User: The target is the outer membrane lipoprotein carrier protein LolA from Acidobacteriota.

Target sequence: MRATRLLRSALLLLALAGAGAAPAQPDARAVLAKVSRAYTASPSVSLTFVQQYAPAGFPDTTPETGRLVLQAPDRLRFEYDGAEGKLFTFDGTAGRQYVAADRQMVVRTLTPEERQRLPLLFLEAPDRVLDRFAATAADAANGLSELTLVPKGGDEPRKVTLTATAEGEVKRLVILDREGNRTTFTFTKKESGPRRPASDFTLVPPKGTKVVGG

Starting binder: MVLFFGDGGPGFKPDPEELMEIAEELAEEYGLTEEEYEELKRYLPHFSSMYQAREFLKRLLERR

The two are predicted to dock like this:
């Protein structure tokens, strides 16, 4: 009687200890929810980035740096450092790519595939992302989570991977395209900001700019 | 001449016909040899601006 009760009590304590040692299983939806909250809590967010492009079968290109402005639900602006003066904007429908060194702008509606390569997923509700992507999450170094996204329809991009803090701050975004080319964004600074005017996302071409539609 | 982003950044996927037209115009402008033209065609889809393409060609011609 006493030995049986002590054994049951010990087994209960062992079970609790064993349960505490069970492998953790990160929840992709929970990671997405943290990211979405982190990037939609303020009217806009400005990110400092380093971009590395690794074309399949070619040497890596020189890294590029710049800033990325995100404004929910679907606005973004890329501003690249360097002599080219590259800008890219998205206003929810049209993309605009401007290169000051070339005095040219391209304006056209993005395809669904082109849109999926943009970091707009940071702004989306988790269910909207999960409608379009199969998602898995894993623990990564330094207490980070790694989220892997594979499109449910088609293969462009082939895969998107992001690494985020427990608070949902994205540190790294990797896009592997259909052809095996890899683009890596490393985000080194995140700043909350005010609502931006629409002109920040519809870029008016400076005088003397050749504008090409598509 | 049409400006486009390569796969390395945000924006537009190059139209193969547009890439061919750009390559032909650059080959004529820079007086490229056949070997240089073939090298340009391999790299061109990976440039994100005409500025990058012209910088590539400057370096290519320095190897002559």
């Amino acid at each position: 009687m006493r030995a049986t009760r002590l054994l049951r009590s010990a087994l209960l304590l062992l079970a609790l200890a064993g349960a505490g040692a069970a492998p953790a299983q990160p929840d992709a939806r929970a990671v997405l929810a943290k990211v979405s909250r982190a990037y939609t809590a303020s009217p806009s967010v400005s990110l400092t980035f380093v971009q590395q492009y690794a074309p399949a079968g070619f040497p890596d290109t020189t890294p590029e740096t710049g800033r990325l402005v995100l404004q929910a639900p679907d606005r973004l602006r890329f501003e690249y450092d360097g002599a080219e003066g590259k800008l890219f904007t998205f206003d929810g429908t049209a993309g605009r790519q401007y290169v000051a060194a070339d005095r040219q702008m391209v304006v056209r509606t993005l395809t669904p595939e082109e849109r999926q390569r943009l970091p707009l997923l940071f702004l989306e509700a988790p269910d909207r992302v999960l409608d379009r992507f199969a998602a898995t999450a894993a623990d990564a170094a330094n207490g980070l989570s790694e989220l892997t996204l594979v499109p449910k329809g088609g293969d462009e991009p082939r895969k998107v991977t992001l690494t985020a803090t427990a608070e949902g701050e994205v540190k790294r975004l990797v896009i592997l395209d259909r052809e095996g080319n890899r683009t890596t964004f490393t985000f080194t600074k995140k700043e909350s900001g005010p609502r931006r005017p629409a002109s920040d996302f519809t870029l008016v071409p400076p005088k003397g700019t050749k504008v090409v539609g598509g | 001449m049409v400006l486009f982003f390569g796969d390395g950044g945000p924006g537009f996927k190059p139209d193969p016909e547009e890439l061919m037209e750009i390559a032909e115009e650059l080959a004529e402008e820079y007086g490229l040899t056949e070997e240089e033209y073939e090298e340009l065609k391999r790299y061109l889809p990976h440039f994100s601006s005409m500025y990058q393409a012209r910088e590539f060609l400057k370096r290519l011609l320095e190897r002559r």

Advisor: All structures here are computed, and the effect of each replacement is inferred from predictions of the interface rather than measured.

User: What does Met50 to Leu do in the binder's third helix?

Advisor: Predicted binding is unchanged. Either residue hydrogen-bonds to the target's Asp102 through the backbone, which probably explains why the side chain matters little. Met50 stays.

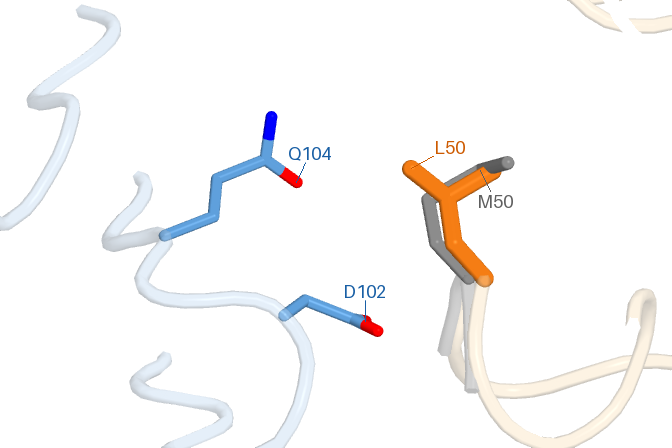
Met50 to Leu near Asp102 and Gln104, with the old side chain gray, the new one orange and target residues blue. In every panel, a dashed line is a polar contact in that particular model; a bond that most other predictions lack is treated as absent in the text.

User: What about Phe5 to His and Phe12 to Leu in the strands, with Ser49 to Asn in a loop?

Advisor: This design is predicted to bind worse and is dropped. Phe12 lies against the target's Phe88, Gly95, Gln97, Val106, Arg108 and Leu110, whereas the smaller leucine reaches only Phe88 and Leu110. His5 loses Phe5's contact with target Lys86 and backbone bond to Gln97, while Asn49 keeps serine's contacts. Lost packing is a plausible cause, though no replacement is isolated.

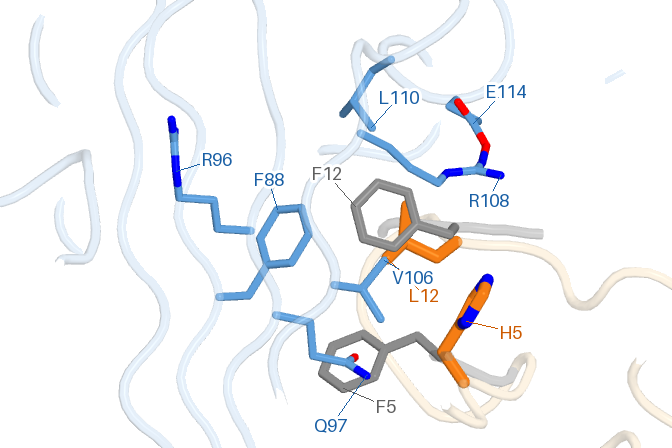
Phe12 to Leu and Phe5 to His, with target residues including Phe88, Gln97 and Leu110.

User: And Gly8 to Tyr and Ser48 to Tyr, both in loops, plus Gln52 to Met in the third helix?

Advisor: Predicted binding is greatly reduced. Tyr8 meets the target's Tyr53 but lacks glycine's backbone bond to Thr183. Tyr48 trades a hydrogen bond to target Lys86 for bonds to Glu64 and Glu84, while binder positions 49 and 52 lose theirs to Glu84. The bulkier residues may disturb this polar network, and none is kept.

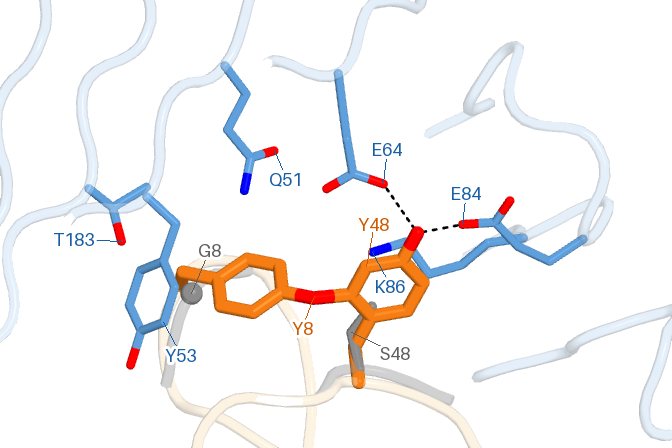
Gly8 to Tyr and Ser48 to Tyr, with the target's Tyr53, Glu64, Glu84, Lys86 and Thr183.

User: How do Met1 to Leu and Val2 to Gln at the N-terminus fare alongside Tyr51 to Gly in the third helix?

Advisor: Together they are predicted to weaken binding sharply, so the starting binder stands. Position 1 stays peripheral, and Gln2 settles against the target's Gln104. Gly51 gives up tyrosine's packing against target Glu84 and Ala101 and its backbone bond to Asp102, and binder Gln52 also leaves Glu84. Losing the ring for a residue that suits helices poorly is the likeliest cause.

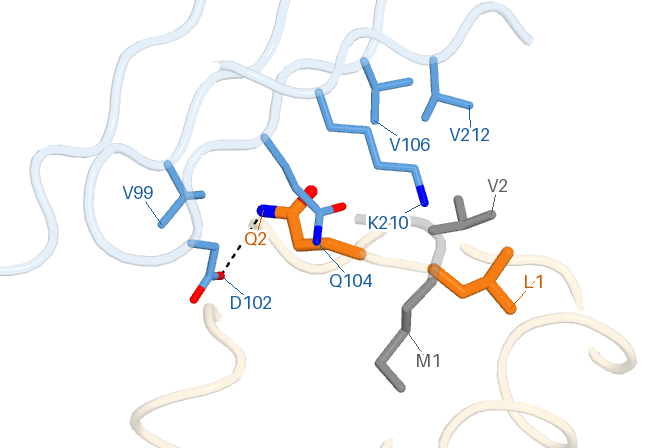
Val2 to Gln and Met1 to Leu, near the target's Gln104, Val106, Lys210 and Val212.

User: What happens with Lys13 to Val in the second strand?

Advisor: Predicted binding holds steady. Valine loses the salt bridge to the target's Glu179 but keeps the backbone bond to Glu114 and rests against that residue. The salt bridge appears dispensable, and the best design so far stays the same.

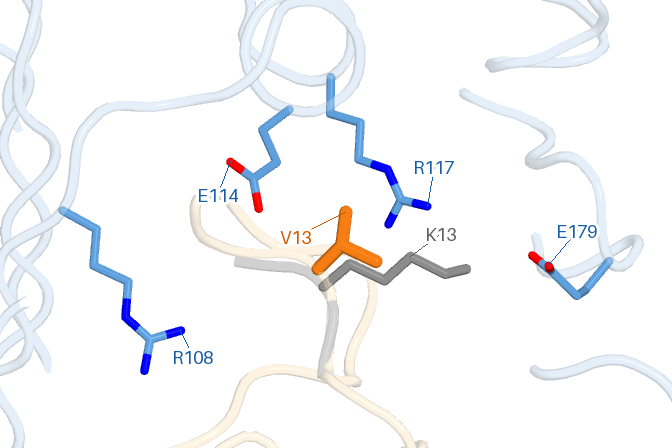
Lys13 to Val, with the target's Glu114, Arg117 and Glu179.

User: Suppose Lys13 to Glu comes with Ser49 to Asp and Tyr51 to Phe?

Advisor: That design is predicted to bind far worse and is discarded. Glu13 forms a salt bridge with the target's Arg117 but lies near Glu113. Asp49 puts a negative charge beside target Glu84, where serine made a hydrogen bond. Phe51 has no stable contact, and binder Met50 and Gln52 lose their bonds to target Asp102 and Glu84. Repulsion, the missing tyrosine hydroxyl or both may loosen this helix's hold.

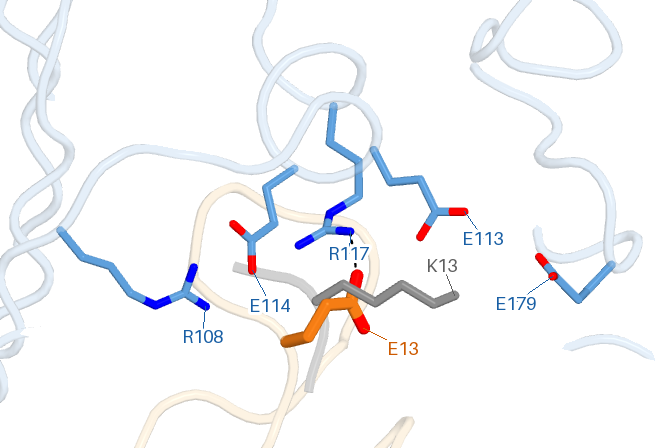
Lys13 to Glu, with the target's Glu113, Glu114, Arg117 and Glu179.

User: What about Met1 to Glu alone?

Advisor: Predicted binding is about the same, so Met1 remains. Methionine only grazes the target's Gln104 and Lys210, and glutamate finds no lasting partner. Binder Gly8 loses its bond to target Thr183 at no evident cost.

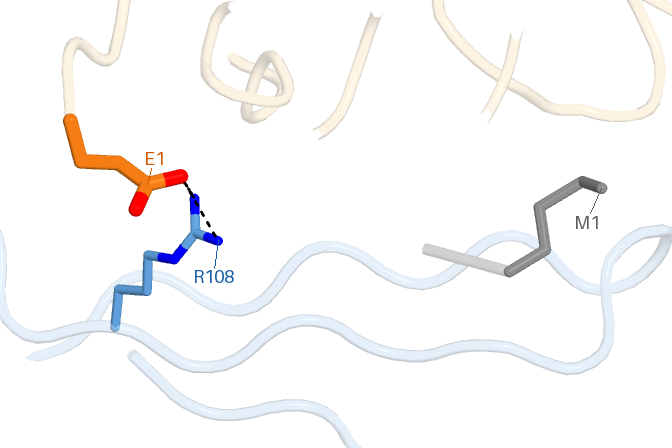
Met1 to Glu near the target's Arg108, with the old binder laid onto the new pose.

User: And Lys13 to Pro?

Advisor: It leaves predicted binding unchanged and is not kept. Proline, which lacks a backbone NH, loses the links to the target's Glu114 and Glu179 and just brushes Arg117. Binder Ser48 gains contacts with target Glu84 and Lys86, which may compensate, or position 13 may simply contribute little here.

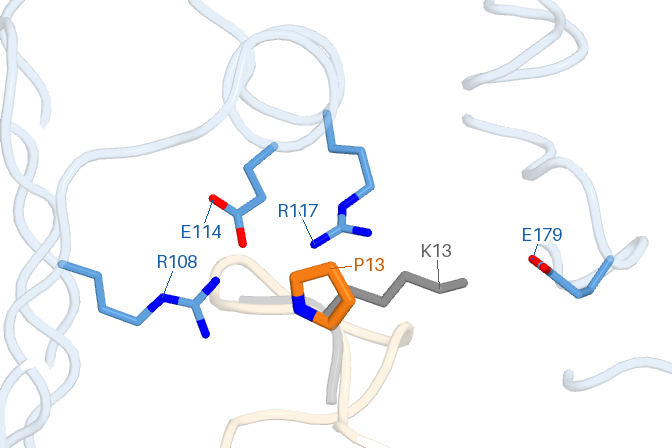
Lys13 to Pro, with the target's Glu114, Arg117 and Glu179.

User: What does Phe5 to Val do in the first strand?

Advisor: There is no real change in predicted binding, and Phe5 stays. Valine loses the contacts with the target's Lys86 and Gln97, so these seem to add little in this pose. That points toward Leu12 in the earlier design containing His5, without proving it responsible.

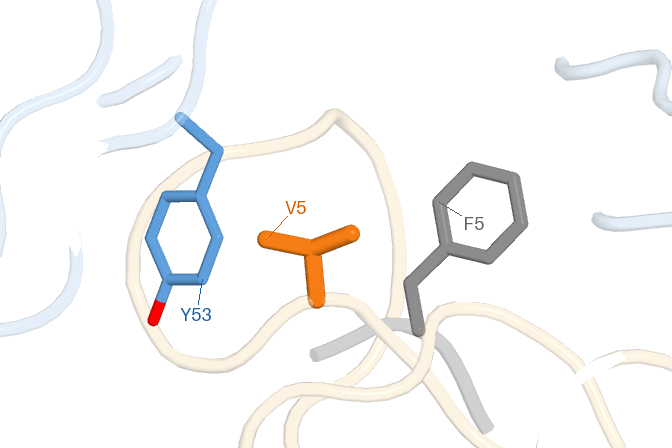
Phe5 to Val near the target's Tyr53, with the old binder laid onto the new pose.

User: And next door, Phe4 to Met?

Advisor: Predicted binding is unaffected. The backbone bond to the target's Gln97 gives way to glancing contacts with Gln97, Val106 and Arg108, while binder Val2 comes against Val106. These changes may offset one another, and the starting binder remains the best design so far.

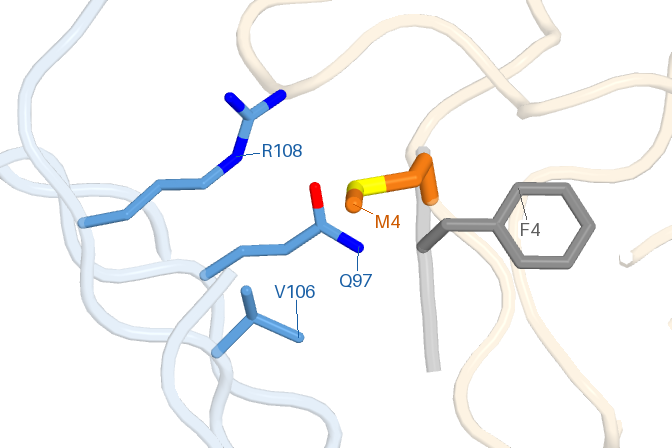
Phe4 to Met, with the target's Gln97, Val106 and Arg108.

User: What about Phe4 to Arg, Asp7 to Pro in the loop between the strands, and Pro10 to Phe in the second strand?

Advisor: Predicted binding is improved, making this the best design so far. The pose shifts. Pro10 touched the target's Phe78, Tyr80 and Phe88, whereas Phe10 lies against Phe78, Phe88, Arg117, Leu118 and Pro119 and makes backbone bonds to Tyr80 and Lys86. A large ring and a free backbone NH plausibly suit this mostly hydrophobic site.

Arg4 loses the bond to target Gln97 and only skims Tyr53, which position 7 still touches. Binder Leu3 gains target Phe88 and Leu110, and binder Met1 bonds to Arg108. The credit cannot be assigned to one replacement.

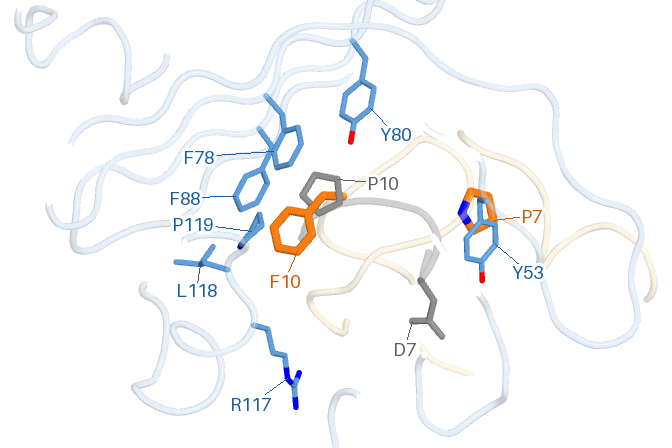
Pro10 to Phe and Asp7 to Pro, with target residues including Tyr53, Phe78, Phe88 and Leu118.

User: On that design, what does Lys13 to Tyr do?

Advisor: It is predicted to strengthen binding and is carried forward. In the shifted pose, Lys13 sits near the target's Lys86, another positive charge. Neutral tyrosine makes only light contact there, so the gain probably comes from relieving repulsion.

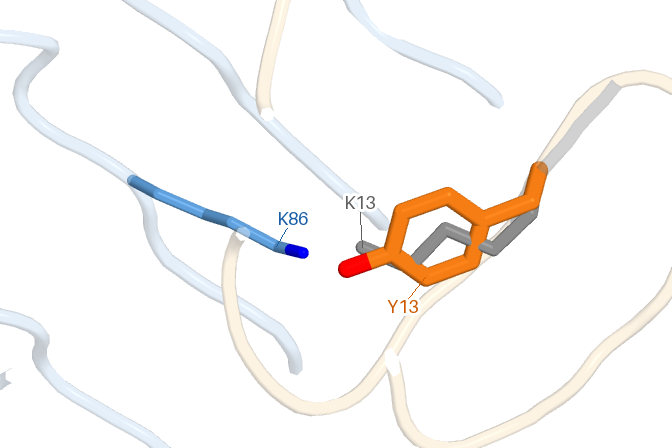
Lys13 to Tyr beside the target's Lys86.

User: How about Met1 to Gln, Gly8 to Tyr and Phe12 to Leu together?

Advisor: Predicted binding is much reduced, and none is kept. Gln1 makes a backbone bond to the target's Arg108, and Tyr8 retains glycine's to Lys86. Leu12 holds on to target Gln97 and Val106 but loses Phe88, Gly95, Arg108 and Leu110. Again leucine appears too small for this patch, although Tyr8 has also featured in a design predicted to bind far worse.

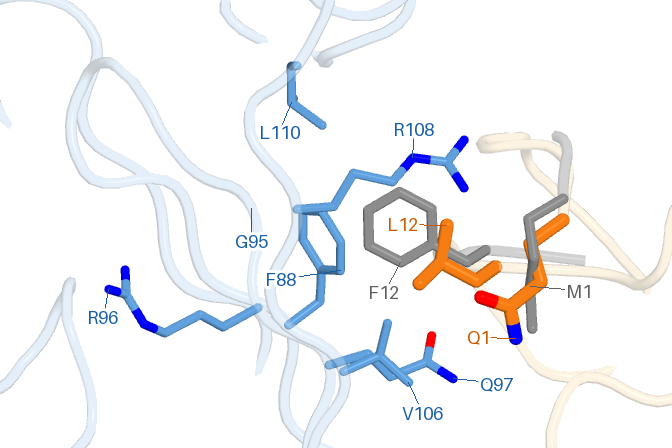
Phe12 to Leu and Met1 to Gln, with target residues including Phe88, Gln97, Val106 and Arg108.

User: What happens with Pro7 to Asp, restoring the starting residue?

Advisor: The design is predicted to bind better and becomes the best design so far. Aspartate keeps contact with the target's Tyr53 and adds Thr61. Binder His46 trades target Phe58 for Tyr53, and binder Ser48 exchanges its bond to Glu84 for bonds to Lys86 and Gln97. A less constrained loop may fit better, suggesting that proline did not drive the earlier gain.

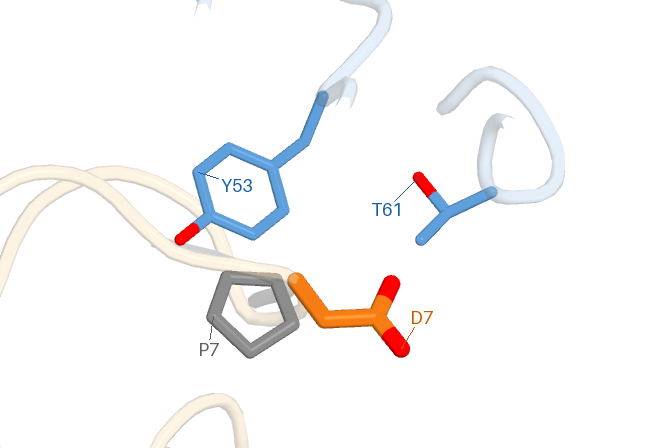
Pro7 to Asp, with the target's Tyr53 and Thr61.

User: And Phe5 to Tyr with Asp7 to Pro and Phe10 to Pro?

Advisor: These are predicted to weaken binding and are not adopted. Phe5 now sits among the target's Pro119, Ile175, Thr183 and Phe185, while the more polar tyrosine loses Pro119 and Thr183 and picks up Arg117. Pro7 loses target Thr61 but gains a backbone bond to Gln51. Pro10 keeps only target Phe78 and Phe88, without Phe10's backbone bonds. Proline at 7 already fared worse alone, so the other replacements' shares are uncertain.

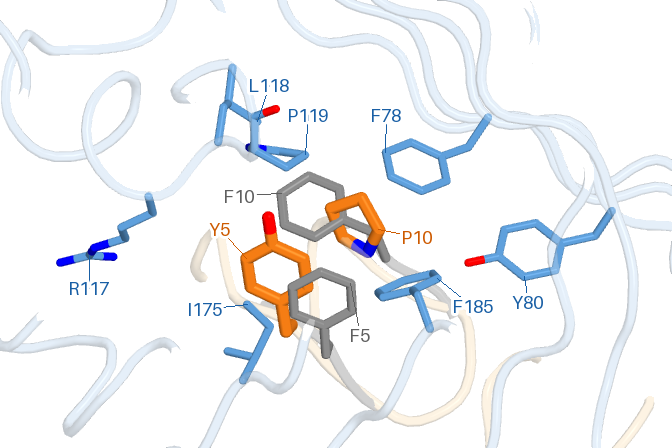
Phe10 to Pro and Phe5 to Tyr, with target residues including Phe78, Pro119, Ile175 and Phe185.

User: What about Arg4 to Phe?

Advisor: Predicted binding is reduced, so Arg4 stays. Arginine scarcely meets the target's Tyr53 and phenylalanine has no consistent contact, so the contacts do not explain the difference.

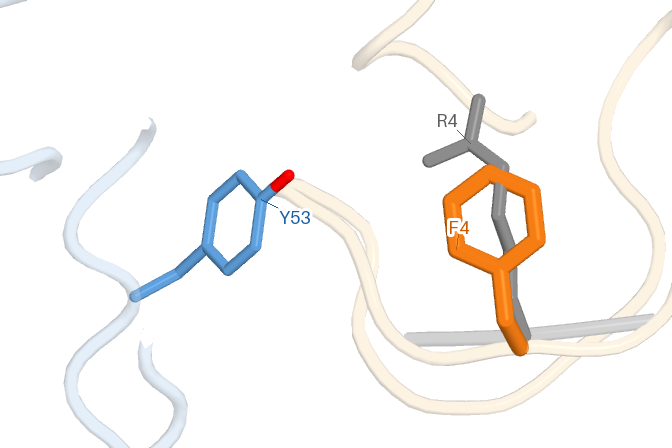
Arg4 to Phe near the target's Tyr53.

User: Which design is best overall?

Advisor: The one carrying Phe4 to Arg, Pro10 to Phe and Lys13 to Tyr, with Asp7 restored. It is predicted to bind far better than the starting binder, and its interface is modelled with confidence.

Its sequence is: MVLRFGDGGFGFYPDPEELMEIAEELAEEYGLTEEEYEELKRYLPHFSSMYQAREFLKRLLERR

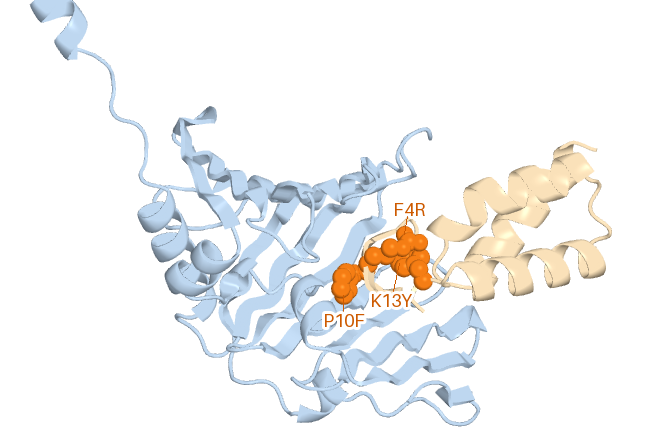
The final complex, with the target pale blue, the binder pale orange and side chains that differ from the start as orange spheres.

User: What does this target want from a binder?

Advisor: The predictions favor large hydrophobic side chains on the binder's strands. Leu3, Phe10 and Phe12 gather around the target's Phe88, with Phe10 and Phe12 also making backbone bonds, and Phe5 reaches target Ile175 and Phe185 in the final pose. In that pose they also favor Arg4 over phenylalanine, Asp7 over proline, and neutral Tyr13 over lysine beside the target's Lys86.

Elsewhere, binder Arg42 and Tyr43 rest against target Phe58, and His46 bonds to Tyr53, though these were never varied. Small polar Ser48 and Ser49 bond to target Lys86 and Glu84, while binder Tyr51 covers Glu84 and Ala101 and, like Met50, makes a backbone bond to Asp102.

The predictions disfavor designs with leucine at binder position 12, tyrosine at 8 or 48, a negative charge at 49, or the loss of Tyr51, although each of these was seen only alongside other replacements.